Tuning a nanobody against the flagellar export chaperone FliS

A glutamate sat amid the hydrophobic side chains of a helical face of Vagococcus FliS, touched by four residues of the starting nanobody. All structures and binding outcomes here were computed, with no measurement behind them.

Target sequence: MGYQKGVNAYKNSQILTASPKKIIDLLLEGAVKQIKLAQLALDQDNFEAVNIHLIKAQDIILELKLSVDTTVEGDIPNQLIEMYEFMFSRLVTANMEKDLELMELVIQMLEEFRETWQQL

Starting nanobody, numbered sequentially rather than by an antibody scheme: QLQLVESGGGLVQAGGSMRLSCAASGFSNIFIVGWHRQAPGKQRELVAKILLGFEYYDDSVKGRFTISRDNTKNTVYLQMNSLKVEDTAVYYCAAVTYGPRPLEFYWGQGTQVTVSS

A model of the two together, with the target as the first chain:
């Protein structure tokens, strides 16, 4: 079981996920983009496009969840998983109810997390 | 019932240090806890926050301020070092929770921090 404590201390975001920090940032950006496209589609009463974009956002969030390194000690891995599961659940409900406010909630959470992620 | 209570503010000379505390009670599903400040004639601005254990700092305070949280006491701290006159403001504790609607901020009453030259 190898460890690189000194290197890992300088790359906290890399320690928390199996994917590079840049890839996680792009996934976060992509999820936000897909949800915004769903909102635009809903404004046009294009319910098929709403479904397509929200499912793509859900798939991205699932990929984010699966990227969390559950072998890292402490509470953060479980907190990240819980955050992603909450977002996923809200998007399922938003799609079922065509609820713009639930879409906005998930956008706000993703944007707040992305801002913090970029600083790591 | 949800409550945020700040303490620790006051008068300090430039270059000095001060520690603010915020007792949080009644909160569940906390997404963000943090500190904002409002200087006279300015809008309230973010100073520092903890998002699920990740720390974030405004550029104006990086390297000088440290946010921390003691989960056993449900208390959030802001350690302010190398204080400047421009840090003078009312400092507010804030919490953001997972809601069924857009994120909601809950605010404390504020504590005055005054930095004299």
């Amino acid at each position: 079981m190898g460890y690189q404590k000194g290197v890992n201390a300088y790359k906290n975001s890399q320690i928390l996920t199996a994917s590079p920090k840049k890839i996680i940032d792009l996934l976060l950006e992509g999820a936000v983009k897909q949800i915004k496209l769903a909102q635009l589609a809903l404004d046009q009463d294009n319910f098929e496009a709403v479904n397509i974009h929200l499912i793509k956002a859900q798939d991205i969030i699932l990929e984010l969840k699966l990227s969390v390194d559950t072998t890292v000690e402490g509470d953060i891995p479980n907190q990240l998983i819980e955050m992603y599961e909450f977002m996923f659940s809200r998007l399922v409900t938003a799609n079922m109810e065509k609820d713009l406010e639930l879409m906005e909630l998930v956008i706000q959470m993703l944007e707040e997390f992305r801002e913090t992620w970029q600083q790591l | 019932q949800l409550q945020l209570v700040e303490s620790g503010g006051g008068l300090v000379q430039a270059g000095g240090s001060m520690r603010l505390s915020c007792a949080a009670s009644g909160f569940s599903n906390i997404f963000i806890v943090g500190w904002h400040r409002q200087a006279p004639g300015k809008q309230r601005e973010l100073v520092a926050k903890i998002l699920l254990g990740f720390e974030y700092y405004d550029d104006s305070v990086k390297g000088r301020f440290t946010i921390s949280r003691d989960n056993t006491k449900n208390t959030v701290y802001l350690q302010m070092n190398s204080l400047k006159v421009e840090d003078t403001a009312v400092y507010y504790c804030a919490a953001v929770t997972y809601g069924p609607r857009p994120l909601e901020f809950y605010w404390g009453q504020g504590t005055q921090v005054t930095v004299s030259s």

That glutamate, target E112, met binder F31 and I32 in CDR1 and K49 and L51 in CDR2. Below, substituted residues are the binder's and their contacts the target's. The starting design served as the first lead.

Trial 1 made L52->T and Y56->Q in CDR2, where L52 had touched Q79 and M83, and Y56 E115 and Q119. With both engineered in, FliS was predicted to find the nanobody a far looser partner. No reliable pose emerged; the smaller, polar side chains may have buried too little surface.

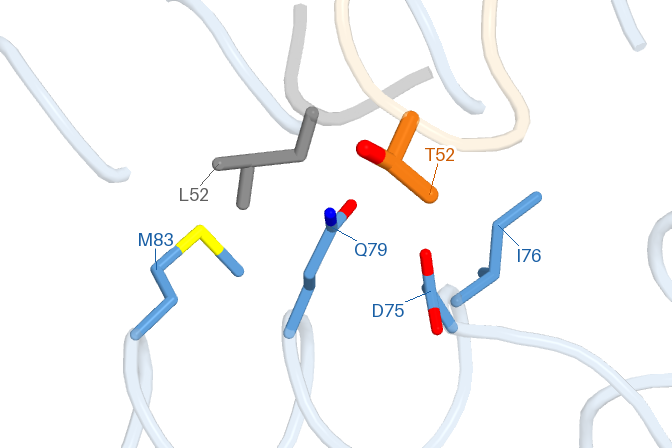
L52->T near target Q79 and M83, with the old side chain gray, the new orange and target residues blue. These views use one predicted model apiece and draw its polar contacts as dashes; some don't hold up in repeat predictions, and the text doesn't count them.

Trial 2 combined F54->W in CDR2 with G99->F in CDR3. F54 had nestled among L16, I76, L80, F113, T116 and L120, while G99 grazed F86 and L105. The pair was evaluated for binding, and the computed call was strongly unfavorable. The binder could not be placed confidently, perhaps because of the added bulk.

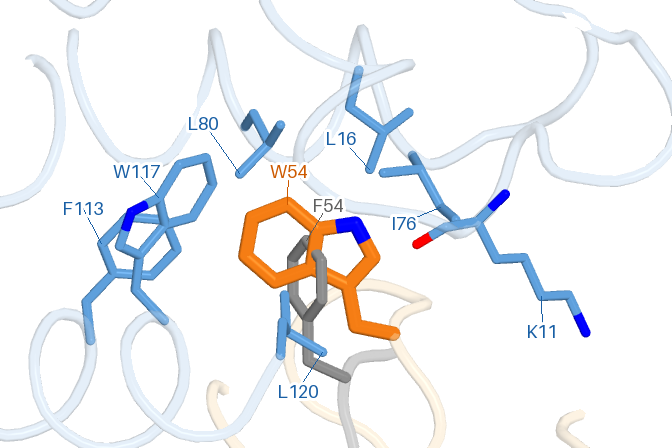
F54->W among target I76, L80 and F113.

Trial 3 made L52->A, beside Q79 and M83, and P100->G in CDR3, where proline had brushed L102 and L105. The predicted verdict was favorable, and this became the current lead. A52 kept Q79, binder G53 gained a backbone hydrogen bond to it, and binder Y56 and R101 reached T116 and L102, respectively. Either substitution may have let the loops settle closer.

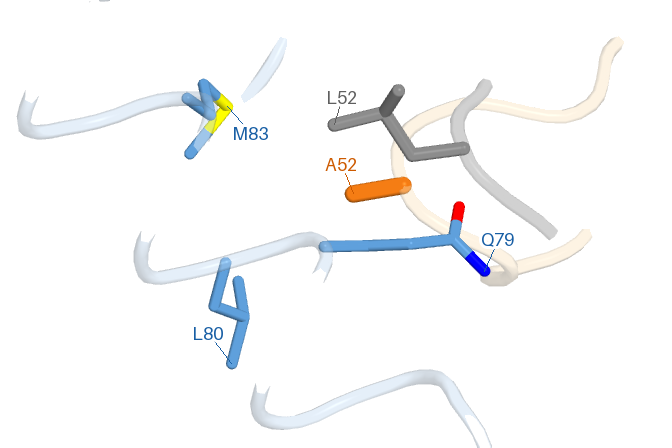
L52->A beside target Q79, L80 and M83.

Trial 4 introduced Y98->P and R101->T in CDR3. Y98 had rested on F86 and M109, while R101 formed a salt bridge with D99 and touched L102, near the like-charged R90. Modelled binding was much lower. Without a dependable pose, the lost bridge was only a possible cause.

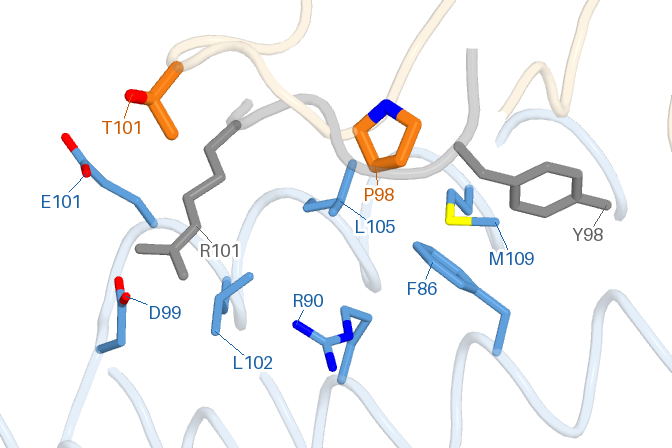
R101->T and Y98->P near target F86, D99 and M109.

Trial 5 combined V33->I, at a CDR1 position without steady contact, L51->I, against E112 and F113, and Y56->R, against E115, T116 and Q119. Predicted affinity exceeded that of the current lead, and all three were kept. I51 retained its partners, while R56 formed a salt bridge with E115 and a hydrogen bond to Q119. The charge pairing plausibly outweighed binder Y57's lost backbone bond to Q119, though no substitution was isolated.

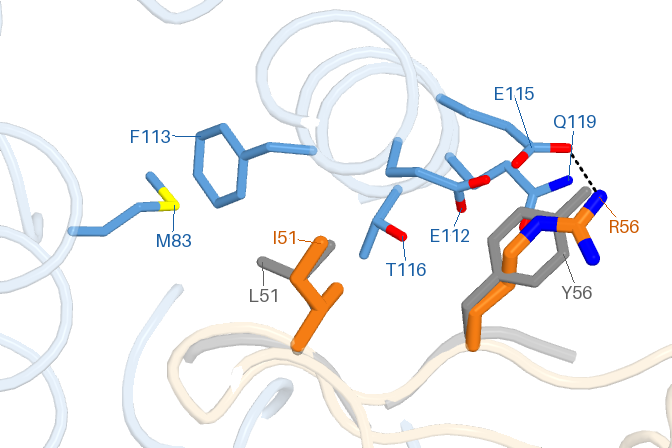
Y56->R and L51->I near target E112, F113, E115 and Q119.

Trial 6 made R56->K, Y98->M and R101->W, altering the bridges to E115 and D99 and the ring on M83, F86 and M109. FliS was expected to find this a much looser partner. The pose shifted, W101 lay along E101, E104, L105 and Q108, and binder K49 lost E115. Since K56 still bridged E115 and M98 kept tyrosine's partners, suspicion fell on tryptophan.

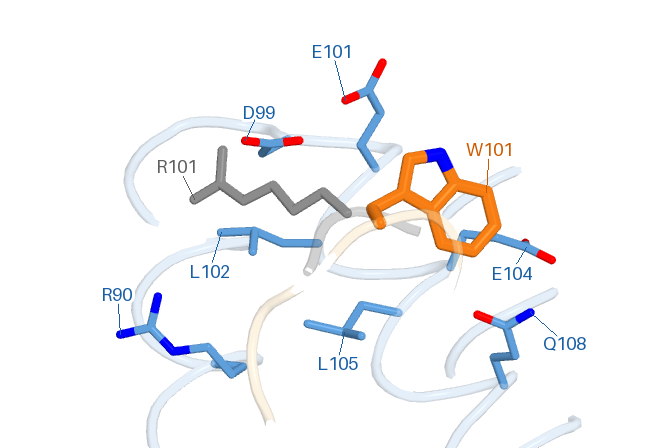
R101->W near target D99, E104 and Q108.

Trial 7 tested R101->W alone, replacing the partner of D99 and L102. The computed call was strongly unfavorable. Tryptophan touched only L105, suggesting that a neutral ring could not replace the salt bridge.

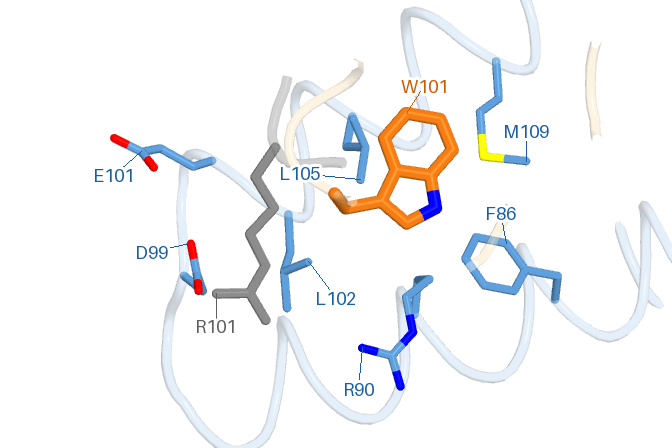
R101->W near target D99, L102 and L105.

Trial 8 paired R56->K, at the E115 bridge, with L103->I in CDR3, where leucine had touched L105 and Q108. The modelled verdict was sharply unfavorable. K56 kept the bridge but lost T116 and the Q119 hydrogen bond; I103 met L105 and M109 but lost a backbone bond to Q108. Preserving charge and hydrophobicity was apparently insufficient when shape changed.

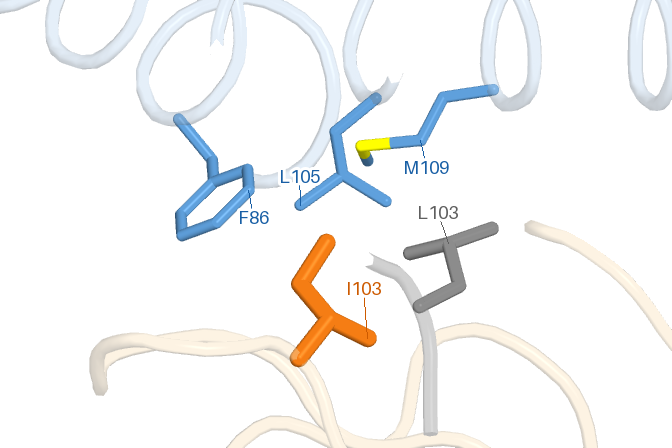
L103->I near target F86, L105 and M109.

Trial 9 made Y98->Q, against M83, F86 and M109, and L103->T, against L105 and Q108. Predicted binding was far lower. In a shifted pose, Q98 kept only F86, T103 moved to E101, and binder K49 lost E115. Two polar side chains probably suited this largely hydrophobic patch poorly.

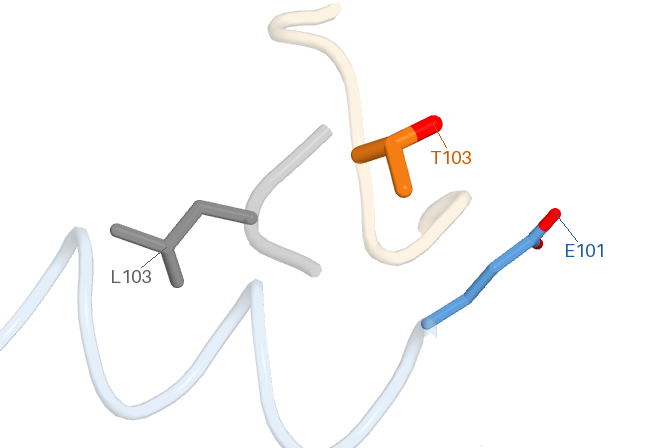
L103->T beside target E101.

Trial 10 introduced G53->P and P102->Q, where glycine had hydrogen-bonded to Q79 and proline skimmed Q108. Computed affinity trailed that of the current lead. P53 touched I76 and L80 but lost the bond, plausibly because proline lacks an amide hydrogen and restricts the backbone. Q102 grazed L105 and binder K49 lost E115, so the cause remained uncertain.

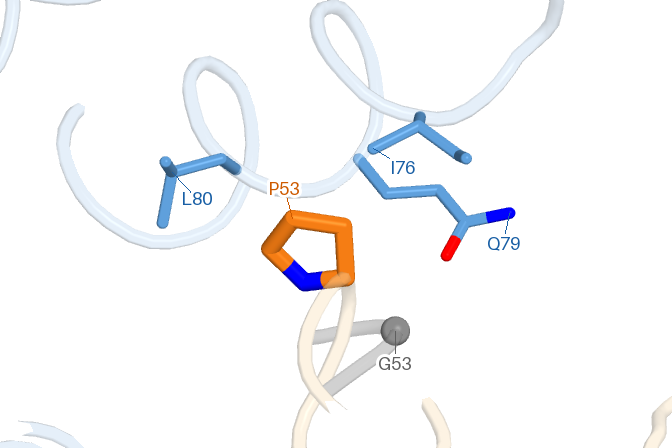
G53->P near target I76, Q79 and L80.

Trial 11 made K49->A and R56->N; K49 had bridged E112 and E115, and R56 shared E115. FliS was predicted to find the variant a far looser partner. It adopted a different pose, with A49 lacking steady contact and N56 on L26. The paired positive charges had probably helped orient CDR2.

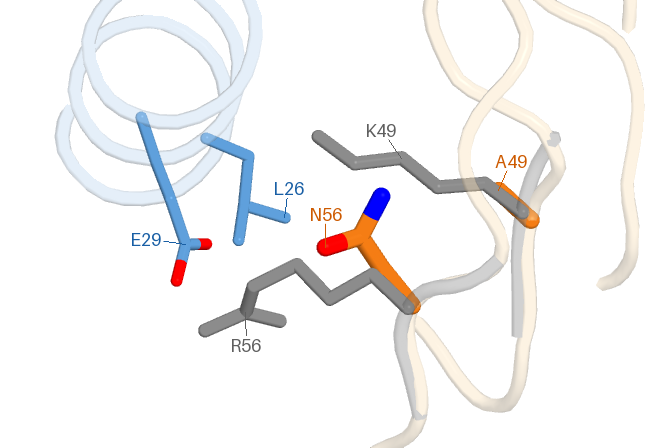
R56->N and K49->A, with target L26 and E29.

Trial 12 combined A52->L and F54->L. Alanine had only brushed its neighbors, whereas F54 met L16, I76, L80, F113, W117 and L120. The modelled call was strongly unfavorable. L52 pressed on Q79, L80 and M83, while L54 held just F113 and L120. Bulk at 52 may have kept the loop from seating.

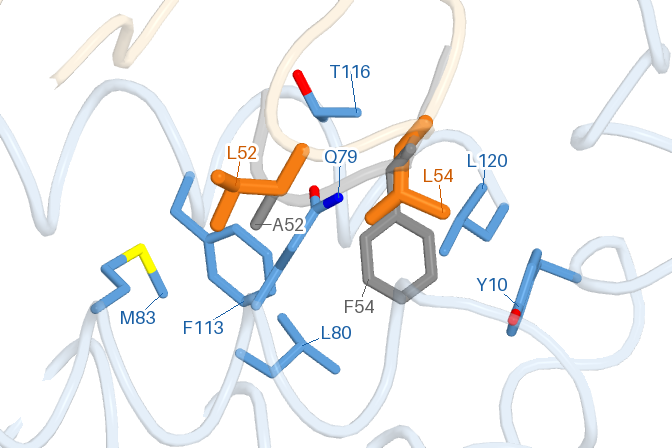
F54->L and A52->L near target Q79, M83 and F113.

Trial 13 made F31->N, replacing the ring against M83, M109 and E112. The predicted verdict was heavily unfavorable. No trustworthy pose remained, probably because a small amide could not cover two methionines as phenylalanine had.

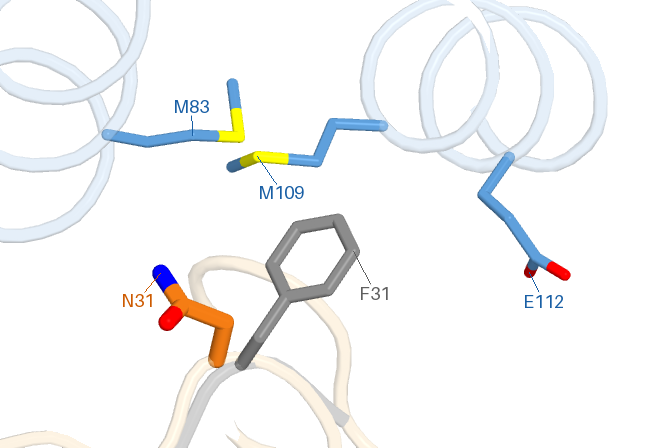
F31->N near target M83, M109 and E112.

Trial 14 paired I32->G, beside E112, with Y98->F, against M83, F86 and M109. Computed binding was much lower. The pose was unresolved; glycine may have loosened CDR1, but its effect could not be separated from losing tyrosine's hydroxyl.

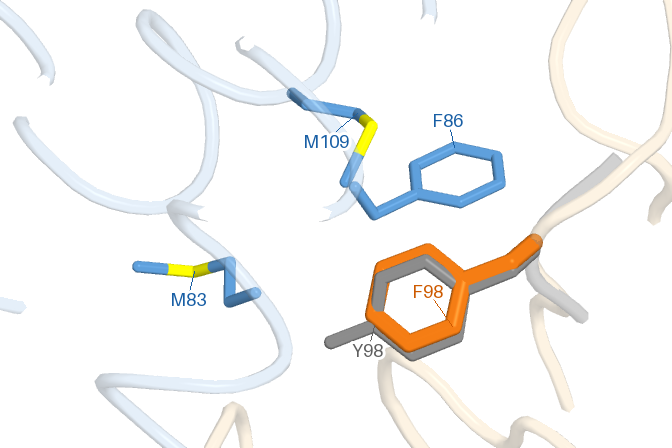
Y98->F near target M83, F86 and M109.

Trial 15 tested F54->L alone, in the hydrophobic pocket around I76, L80 and F113. Predicted affinity exceeded that of the current lead, and the substitution was carried forward. Leucine touched I76, F113 and L120. Its reduced reach did not explain the gain, though a flexible side chain may have fitted more comfortably. The comparison implicated A52->L in trial 12.

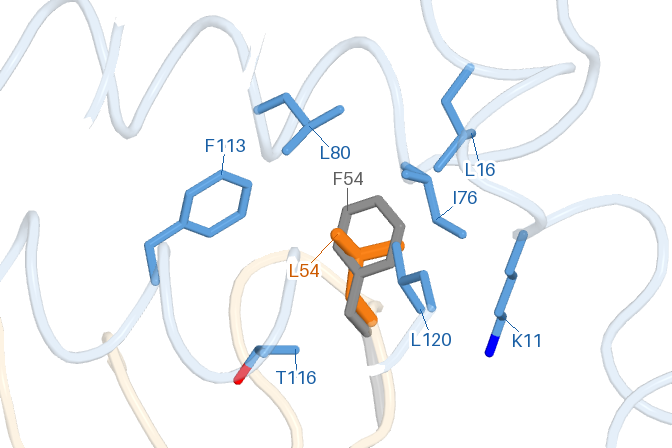
F54->L among target I76, F113 and L120.

Trial 16 made G53->L, at the backbone bond to Q79, and Y98->I, against M83, F86 and M109. FliS was expected to find this a much looser partner. L53 touched D75, I76 and Q79 without that bond, I98 lost M83, and binder A52 lost L80. A side chain at 53 may have displaced CDR2.

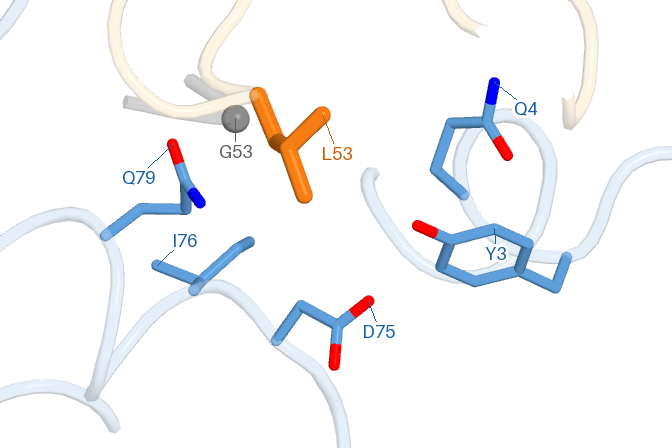
G53->L near target D75, I76 and Q79.

Trial 17 tested G99->Y, where glycine had grazed F86. The computed call was neutral, and the current lead stayed. Tyrosine rested on F86, but the added contact apparently brought no net benefit.

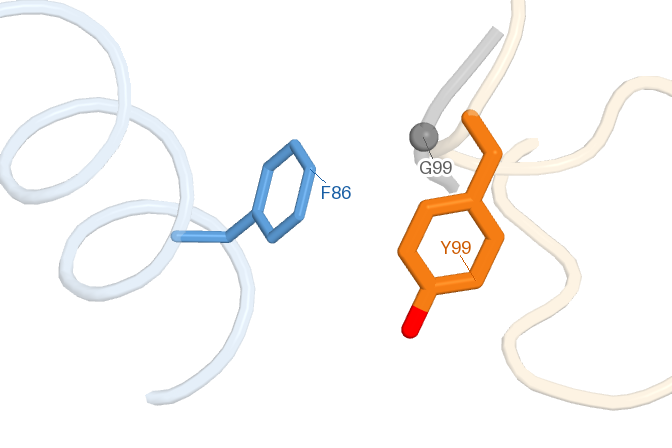
G99->Y beside target F86.

Trial 18 combined Y98->P, against M83, F86 and M109, with F105->R, at a CDR3 position without steady contact. The predicted verdict was favorable, and both were kept. P98 retained F86 and M109, R105 found no steady partner, and binder R101 gained contact with target E101. Proline may have stiffened the loop, though R105 could also have contributed indirectly. Unlike in trial 4, binder R101 was preserved.

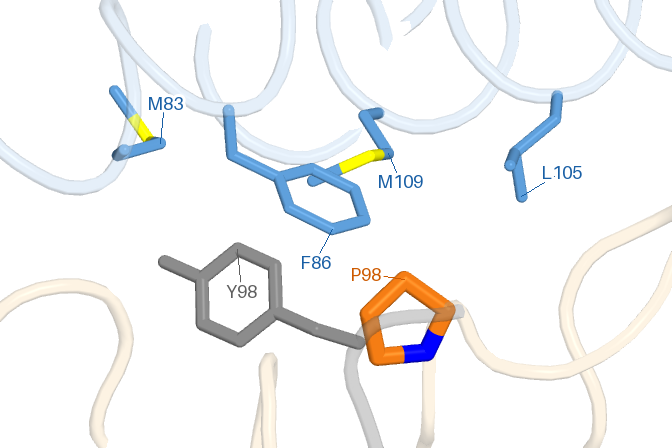
Y98->P near target M83, F86 and M109.

Trial 19 made I32->T, against E112, and R101->S, where arginine had bridged D99 and touched E101 and L102. Modelled binding was lower. T32 hydrogen-bonded to E112, while S101 kept only target E101. The new bond seemingly failed to repay the lost bridge and packing.

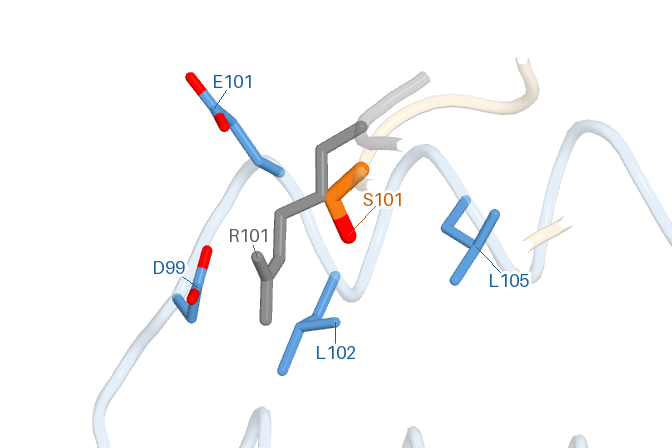
R101->S near target D99, E101 and L102.

The best design came from trial 18 and carried V33->I, L51->I, L52->A, F54->L, Y56->R, Y98->P, P100->G and F105->R. It was predicted to bind far better than the start, with a confidently modelled interface.

Final sequence: QLQLVESGGGLVQAGGSMRLSCAASGFSNIFIIGWHRQAPGKQRELVAKIIAGLERYDDSVKGRFTISRDNTKNTVYLQMNSLKVEDTAVYYCAAVTPGGRPLERYWGQGTQVTVSS

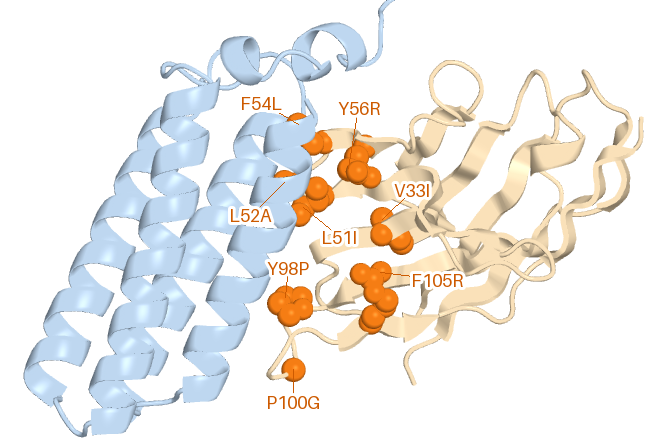
The final complex, with target pale blue, binder pale orange and substituted side chains as orange spheres.

The predictions favored positive charges facing the target's acidic residues: binder K49 at E112 and E115, R56 at E115, and R101 at D99. They also favored well-fitted hydrophobic side chains, with binder F31 over M83 and M109, I32 and I51 beside E112, L54 among I76, F113 and L120, P98 on F86 and M109, and L103 along L105 and Q108. Near target Q79 they preferred small residues, alanine at 52 and glycine at 53.

The clearest changes to avoid were a small polar residue at binder position 31, loss of arginine at 101 and renewed bulk at 52. Combined substitutions also argued against neutralizing 49 and 56, replacing glycine at 53, or making 98 and 103 polar.